The target is a (2Fe-2S)-binding protein from Planctomycetota.

Target sequence: MTTLVEVRFLPVDRRAWLTPGSTLLEAGAAAGVEIVTGCTRGMCGTDPVRVREGHEGLRGPAEHERGTLDRMGLGPEWRLACSARVERGPVVVEVGAF

Starting nanobody, numbered sequentially along the chain: DVQLVESGGGLVQPGGSLRLSCAASGRISSNDFIGWFRQAPGKAREFVVAIYWGGILYDAVSLEGRFTISRDNAKNTVYLQINSLRPEDTAVYYCASLRATPTPGGLVLSDDAYWGQGTLVTVSS

Structure prediction before any mutation:
């Protein structure tokens, strides 16, 4: 079954349609959106994005992700793009806000 | 470069059927999909179904088998057959060319900047 979820990346305003379970990072790469990491202590690929809409369609953050976001001082509207798997949409994320 | 033109929308009664057409002018890459989308009043645009242009039909049936996508290579046209229409199917229907990227999580489609203008389907008694 090919039911896809829409993700919209701001401010560049690009969209991707992905199978449930793909990450925001994978969707961004396919849409040509560079997601700049907000790297903290030793973790290459730490990549906070701000969820503007549809956060409830993202698989909830795992303990590691929540812990990393907490250490960065980022509230509940933030997710790590490499870990945030999309289950339902539409989802709107802002890249480069951090 | 490709231009996409939808047609076949109109007013139908619940339980009726329509066939929408998406005629492409120009070359569609064999690695692309043609997808149907719809946007109901006050709702976000949503993906309906897509068909692979490379000659292998992916599972394109959605919404419990009421929507069937097909293509006619000779006419460079993709069709969306909509059966057993319900009032909630009322929307503007769009077709678009989509690039497919495989990922570890599955498949990601992105638009190729080629969208049709839309065709309105109204389901009303």

All structures and binding effects described here are computed predictions, not measurements.

What happens when the nanobody's CDR3 takes Leu109Tyr and Asp111Trp together?

Result: The mutant ranks worse than the starting design, which remains the incumbent. Both original residues pack against the target's strand residue Trp17, and Leu109 also touches target Leu4 and makes a backbone-to-backbone hydrogen bond with Trp17. The mutant has no reliable pose. Two large aromatic rings may crowd this patch, though their effects cannot be separated.

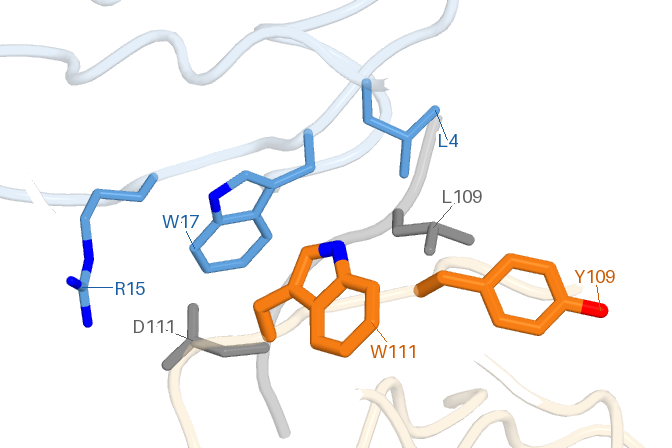
Leu109Tyr and Asp111Trp are overlaid on the earlier pose near target Leu4, Arg15 and Trp17, with old side chains gray, new ones orange and target residues blue. Dashes in these pictures mark polar contacts in a single prediction; the discussion ignores those that don't recur across predictions.

How does the CDR3 pair Gly105Ala and Leu107Gly fare?

Result: Predicted affinity falls sharply. In the incumbent, the backbone of Gly105 hydrogen-bonds to the target's loop residues Thr19 and Ser22, while that of Leu107 bonds twice to Thr19. The mutant cannot be placed with confidence. Backbone bonds depend on loop shape, which either restricting a glycine or introducing one could disturb.

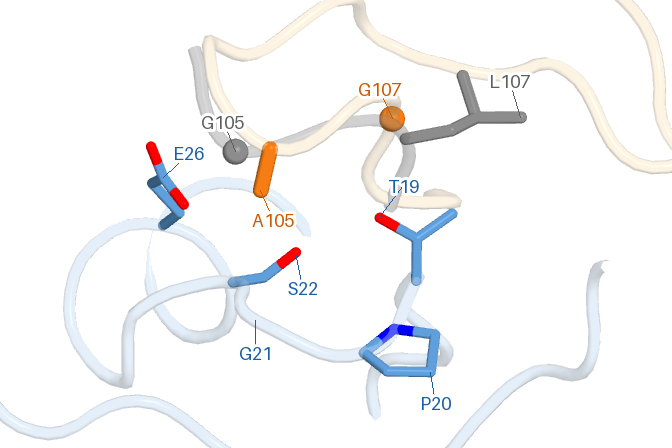
Gly105Ala and Leu107Gly are shown with target Thr19 to Ser22 and Glu26.

What does Pro104Asn, in the same loop, do?

Result: This mutation is expected to reduce affinity. Pro104 only grazes Glu26 on the target's helix, and with asparagine the pose becomes uncertain. So light a contact explains little; the proline ring may instead help hold CDR3 in shape.

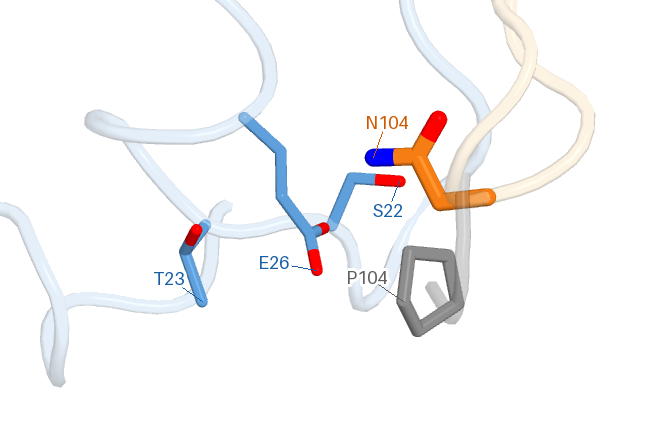
Pro104Asn is overlaid on the earlier pose beside target Ser22, Thr23 and Glu26.

What follows from adding a methyl group to CDR3 with Ser110Thr?

Result: Predicted binding is stronger, and the mutant becomes the incumbent. Ser110 merely brushes target Arg15, Trp17, Ala30 and Ala31, whereas threonine packs against Ala16 on the strand and Ala31 on the helix. Its methyl group plausibly fills a small nonpolar gap between them. Elsewhere, the binder's Pro104 settles against target Glu26, and Gly105 gives up a hydrogen bond to target Ser22.

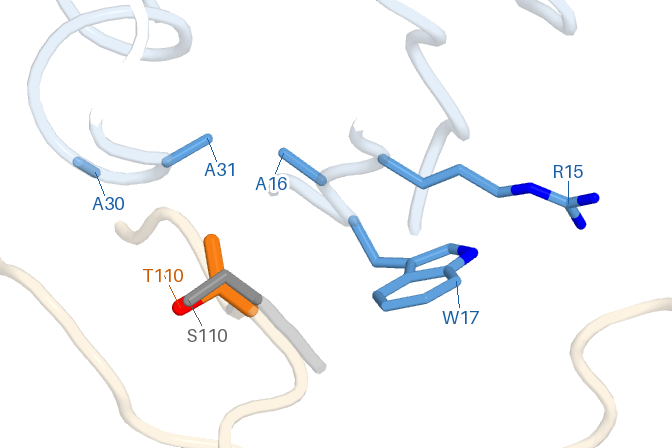
Ser110Thr is shown among target Arg15, Ala16, Trp17, Ala30 and Ala31.

With Thr110 in place, how do Gly105Ser and Leu107Gly perform together?

Result: The mutant ranks far worse. The incumbent's Gly105 has a backbone-to-backbone bond with target Ser22, and Leu107 holds target Thr19, but no dependable pose emerges for the mutant. Both pairs containing Leu107Gly have now ranked far worse, which casts suspicion on that mutation without isolating it.

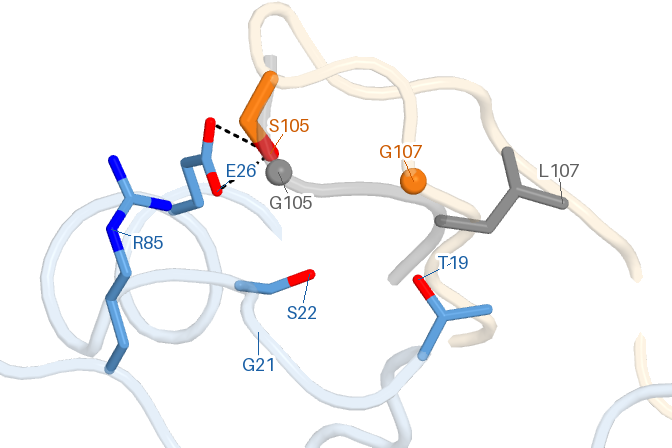
Gly105Ser and Leu107Gly are shown near target Thr19, Gly21, Ser22, Glu26 and Arg85.

What is the effect of Tyr58Ala in CDR2?

Result: Predicted affinity is about the same, so the incumbent stays. Tyr58 has only a glancing contact with target Thr19, and alanine has no lasting contact, while the binder's framework Val61 gains one with target Thr3. In this pose the ring seems to contribute little.

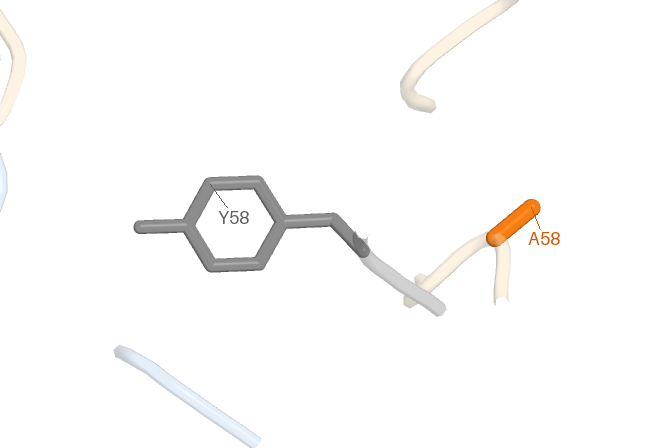
Tyr58Ala is shown with the old binder overlaid on the new pose and no target residue near enough to draw.

How does CDR3 respond to Pro104Tyr combined with Leu109Asp?

Result: Predicted binding is much weaker. The incumbent's Pro104 rests on target Glu26 and its Leu109 on target Leu4 and Trp17, while the mutant's placement is unreliable. Aspartate would bring a charge to a nonpolar patch, and tyrosine removes the proline's constraint on the loop. Either could be responsible.

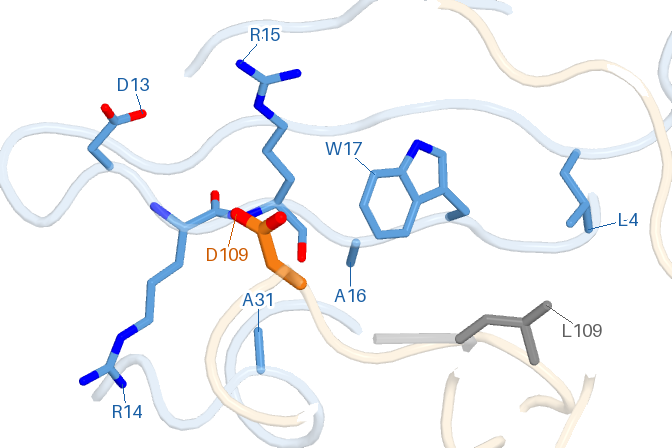
Leu109Asp is overlaid on the earlier pose near target Leu4, Arg15, Ala16 and Trp17.

What comes of Val108Lys in CDR3?

Result: A large drop in affinity is predicted. Val108 sits against target Leu18, Ala27 and Ala30, a hydrophobic surface where strand meets helix. The lysine mutant finds no trustworthy pose, probably because a long, charged side chain is costly to bury there.

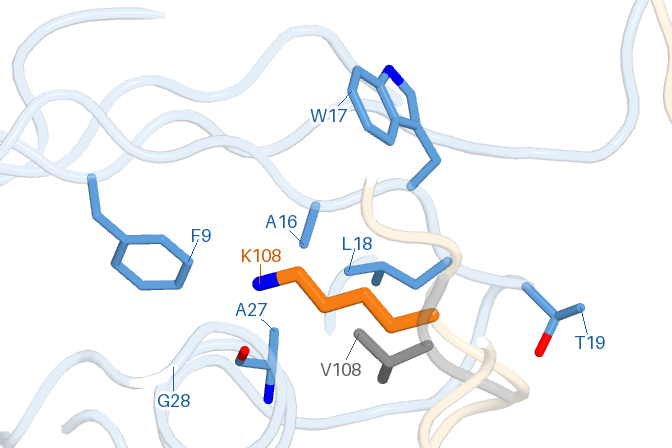
Val108Lys is overlaid on the earlier pose among target residues including Trp17, Leu18 and Ala27.

What happens when Leu57Ala in CDR2 accompanies Val108Ile in CDR3?

Result: Predicted affinity rises, and this mutant takes over as the incumbent. Leu57 has no steady contact, but Ala57 packs against the target's Met1. Ile108 keeps valine's contacts with target Leu18, Ala27 and Ala30 and also reaches Ser22 and Glu26, although the binder's Pro104 stops packing on Glu26. A smaller residue at 57 may let CDR2 approach the target's N-terminus, and isoleucine may fill its site more completely. The gain belongs to the pair, since neither is tested alone.

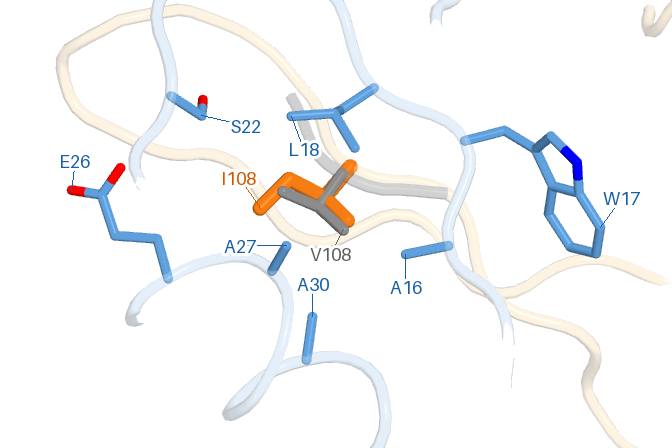
Val108Ile is shown with target residues including Leu18, Ser22, Glu26, Ala27 and Ala30.

What does Tyr58Ala do in a binder that carries Ala57, Ile108 and Thr110?

Result: Here it ranks worse. Tyr58 now packs against target Thr2 and Leu4, and alanine keeps neither contact. The mutation that was neutral earlier probably costs something because the ring now has a surface to cover. A residue's value can change with the design around it.

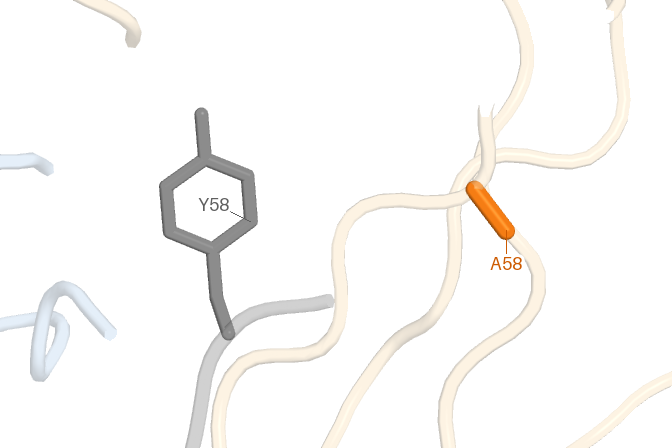
Tyr58Ala is shown with the old binder overlaid on the new pose, without any target residue in drawing range.

And if Tyr58Ala is paired with Gly105Ser?

Result: Predicted binding is weaker than the incumbent's. Position 58 again loses target Thr2 and Leu4, though the binder's Val61 picks up Thr2. Gly105 only skims target Thr19, Pro20 and Ser22, whereas serine packs on Ser22 and hydrogen-bonds to target Glu26 and Arg85. These additions apparently do not make up for the missing ring.

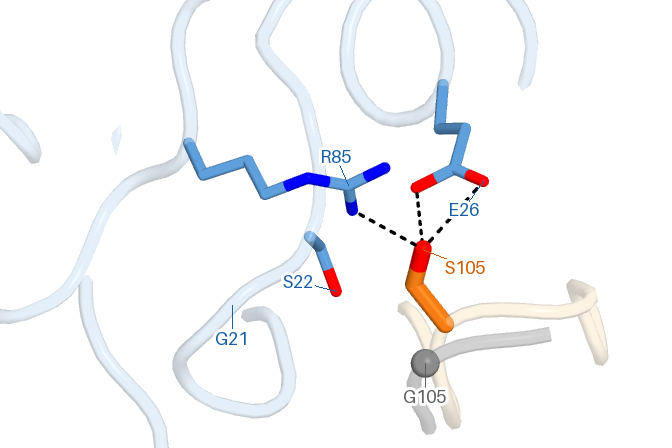
Gly105Ser is shown with target Gly21, Ser22, Glu26 and Arg85.

How does Gly105Ser behave on its own?

Result: The mutant ranks about level with the incumbent and is not kept. This time serine packs against target Gly21 and hydrogen-bonds to its backbone, and the binder's Leu98 gains packing on target Trp17. Serine's shifting partners suggest an exposed position where hydrogen bonds merely replace those to water. Its neutrality points to Tyr58Ala as the cost in the preceding pair.

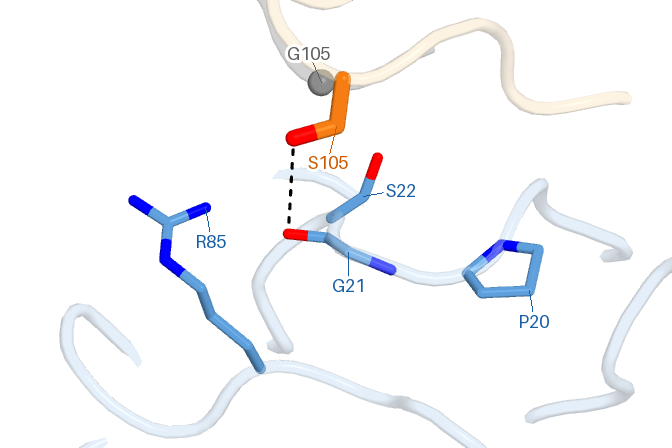
Gly105Ser is shown beside target Pro20, Gly21, Ser22 and Arg85.

What about Ser29Pro in CDR1 together with Gly105Ser?

Result: Affinity is expected to stay much the same, and the incumbent is retained. Neither serine nor proline at 29 makes steady contact with the target. Ser105 again packs on target Gly21 and bonds to its backbone, and it also bonds to target Arg85. Extra hydrogen bonds in a model need not improve a design.

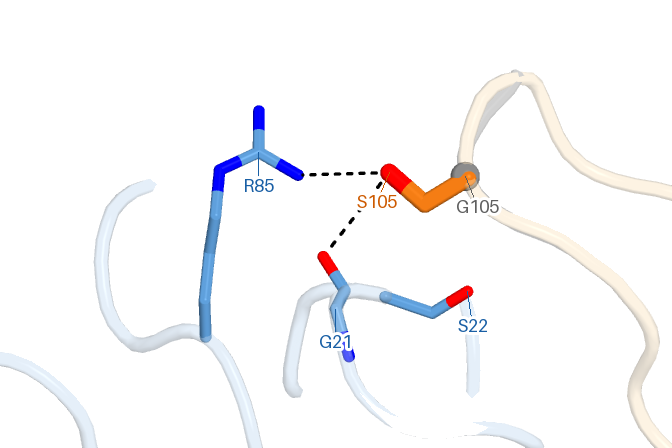
Gly105Ser is shown near target Gly21, Ser22 and Arg85.

What does the same substitution do one position along, as Gly106Ser?

Result: Predicted affinity falls steeply. Gly106 touches target Thr19 and Ser22 only lightly, yet the serine mutant has no well-defined pose. The contacts do not account for this. The loop may need a backbone conformation here that only glycine adopts easily, or there may be no room for a side chain.

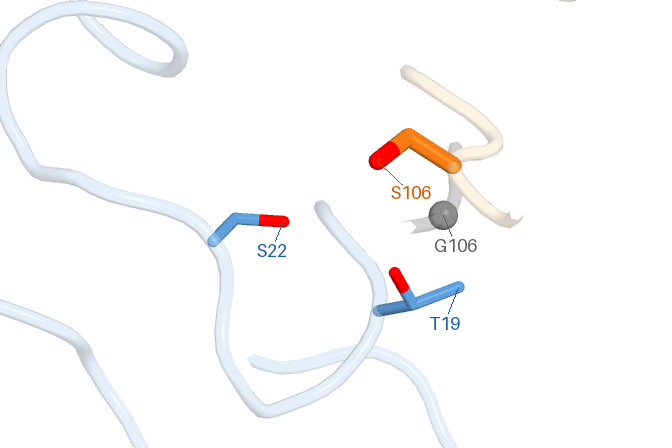
Gly106Ser is shown next to target Thr19 and Ser22.

How does Leu98Arg, near the start of CDR3, fare?

Result: The mutant ranks far below the incumbent. Leu98 lies lightly against target Trp17, and arginine makes no stable contact. Further along the loop, Thr103 loses its hydrogen bond to target Ser22 and its packing on Glu26, and Thr110 leaves target Ala16. The binder does gain a backbone bond from Ala57 to target Thr2 and packing of Asp111 on Trp17. Such scattered changes suggest that leucine helps position CDR3 as a whole.

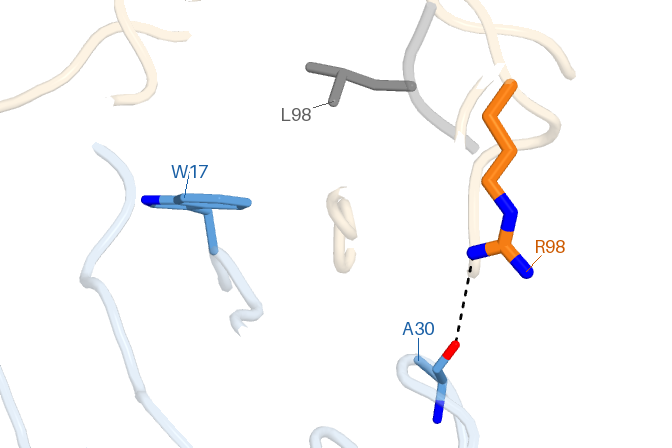
Leu98Arg is shown with target Trp17 and Ala30.

What is the effect of Ala57Phe in CDR2?

Result: It is expected to reduce affinity greatly. Ala57 packs against target Met1, while phenylalanine finds no steady partner, although the binder's Leu98 gains packing on target Trp17. Leucine at 57 also lacked a lasting contact, so bulky side chains seem poorly suited to this approach to the target's N-terminus.

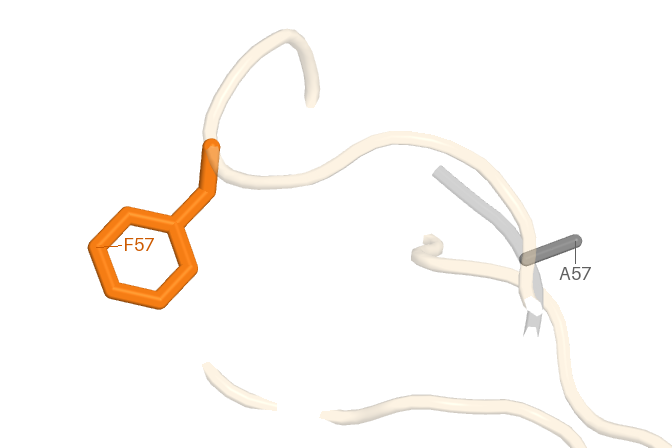
Ala57Phe is shown with the old binder overlaid on the new pose and no target residue close enough to appear.

What happens with Leu107Pro and Ile108Val together in CDR3?

Result: Predicted binding becomes far weaker. In the incumbent, Leu107 bonds to target Thr19 and Ile108 lies between the target's strand and helix; the mutant's pose is uncertain. Valine at 108 was compatible with a defined pose earlier, so proline, which lacks a backbone NH and restricts the chain, is the likelier cause. The pair does not prove this.

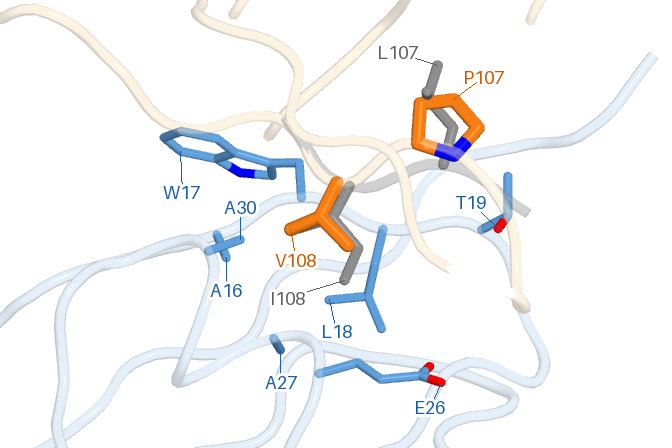
Leu107Pro and Ile108Val are shown with target residues including Leu18, Thr19, Glu26, Ala27 and Ala30.

What does Leu107Thr do alone?

Result: This mutant ranks far worse. Threonine keeps both backbone hydrogen bonds to target Thr19, and the binder's Leu98 gains packing on target Trp17, so the contacts leave the drop unexplained. Leucine's side chain may support the loop's fold within the nanobody, something a shorter, polar residue would do less well.

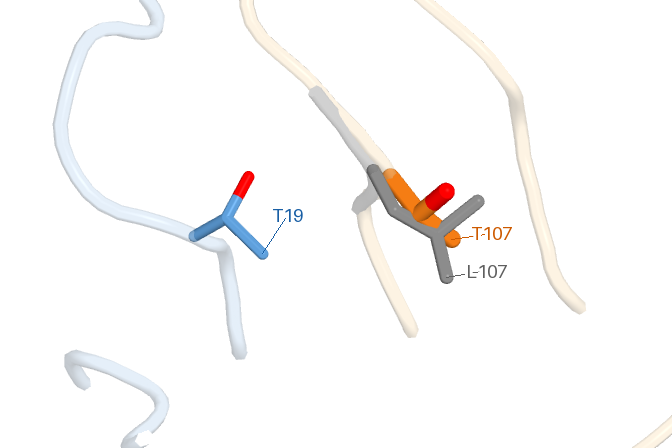
Leu107Thr is shown beside target Thr19.

How do Ala57Gln in CDR2 and Leu107Asn in CDR3 fare together?

Result: Predicted affinity drops a long way, and the incumbent stays. Ala57 rests on target Met1 and Leu107 bonds to target Thr19, but the mutant cannot be positioned reliably. A larger residue at 57 and a polar one at 107 each echo an earlier loss, so either or both may contribute.

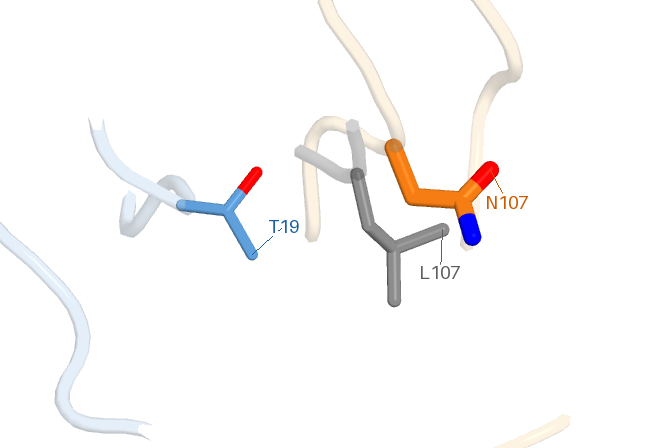
Leu107Asn is overlaid on the earlier pose beside target Thr19.

The best design overall carries Leu57Ala, Val108Ile and Ser110Thr. It ranks far better than the starting nanobody, and its interface is predicted with confidence.

Final sequence: DVQLVESGGGLVQPGGSLRLSCAASGRISSNDFIGWFRQAPGKAREFVVAIYWGGIAYDAVSLEGRFTISRDNAKNTVYLQINSLRPEDTAVYYCASLRATPTPGGLILTDDAYWGQGTLVTVSS

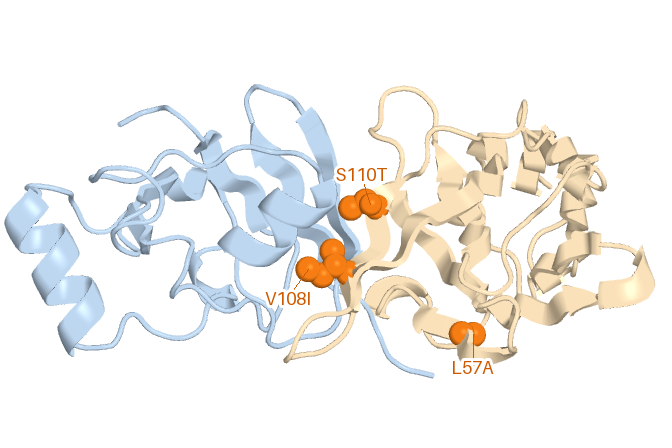
The whole final complex is shown with the target pale blue, the binder pale orange and the side chains that differ from the start as orange spheres.

Against this target, the predictions favor a CDR3 that runs along the exposed strand and fits modest side chains between it and the helix. Binder positions 107 and 109 make backbone bonds to target Thr19 and Trp17, and leucine is the best-supported residue at both. Position 108 suits a branched hydrophobic residue, isoleucine in the best design, against target Leu18, Ala27 and Ala30. At 110, threonine is preferred to serine for reaching target Ala16, Ala30 and Ala31. The binder's Thr101 and Thr103 extend the contact to target Ala30, Ser22 and Glu26.

The modelled interface also relies on the framework and CDR2. The binder's Phe37 and Phe47 cover target Trp17, and its Arg45 hydrogen-bonds to target Arg15. At the target's N-terminus, the predictions favor a small residue at 57 against Met1 and a tyrosine at 58 against Thr2 and Leu4, with the binder's Asp59 hydrogen-bonding along the same stretch.

The predictions also favor keeping the binder's Leu98, Pro104 and Gly106, which may shape CDR3 despite their light contacts, while serine at 105 is tolerated without benefit. They weigh against bulk at 57, positive charge at 98 or 108, and replacing Leu107 even when its backbone bonds survive. Less certainly, because they appear only in pairs, aspartate at 109 and large aromatics at 109 and 111 are also best avoided.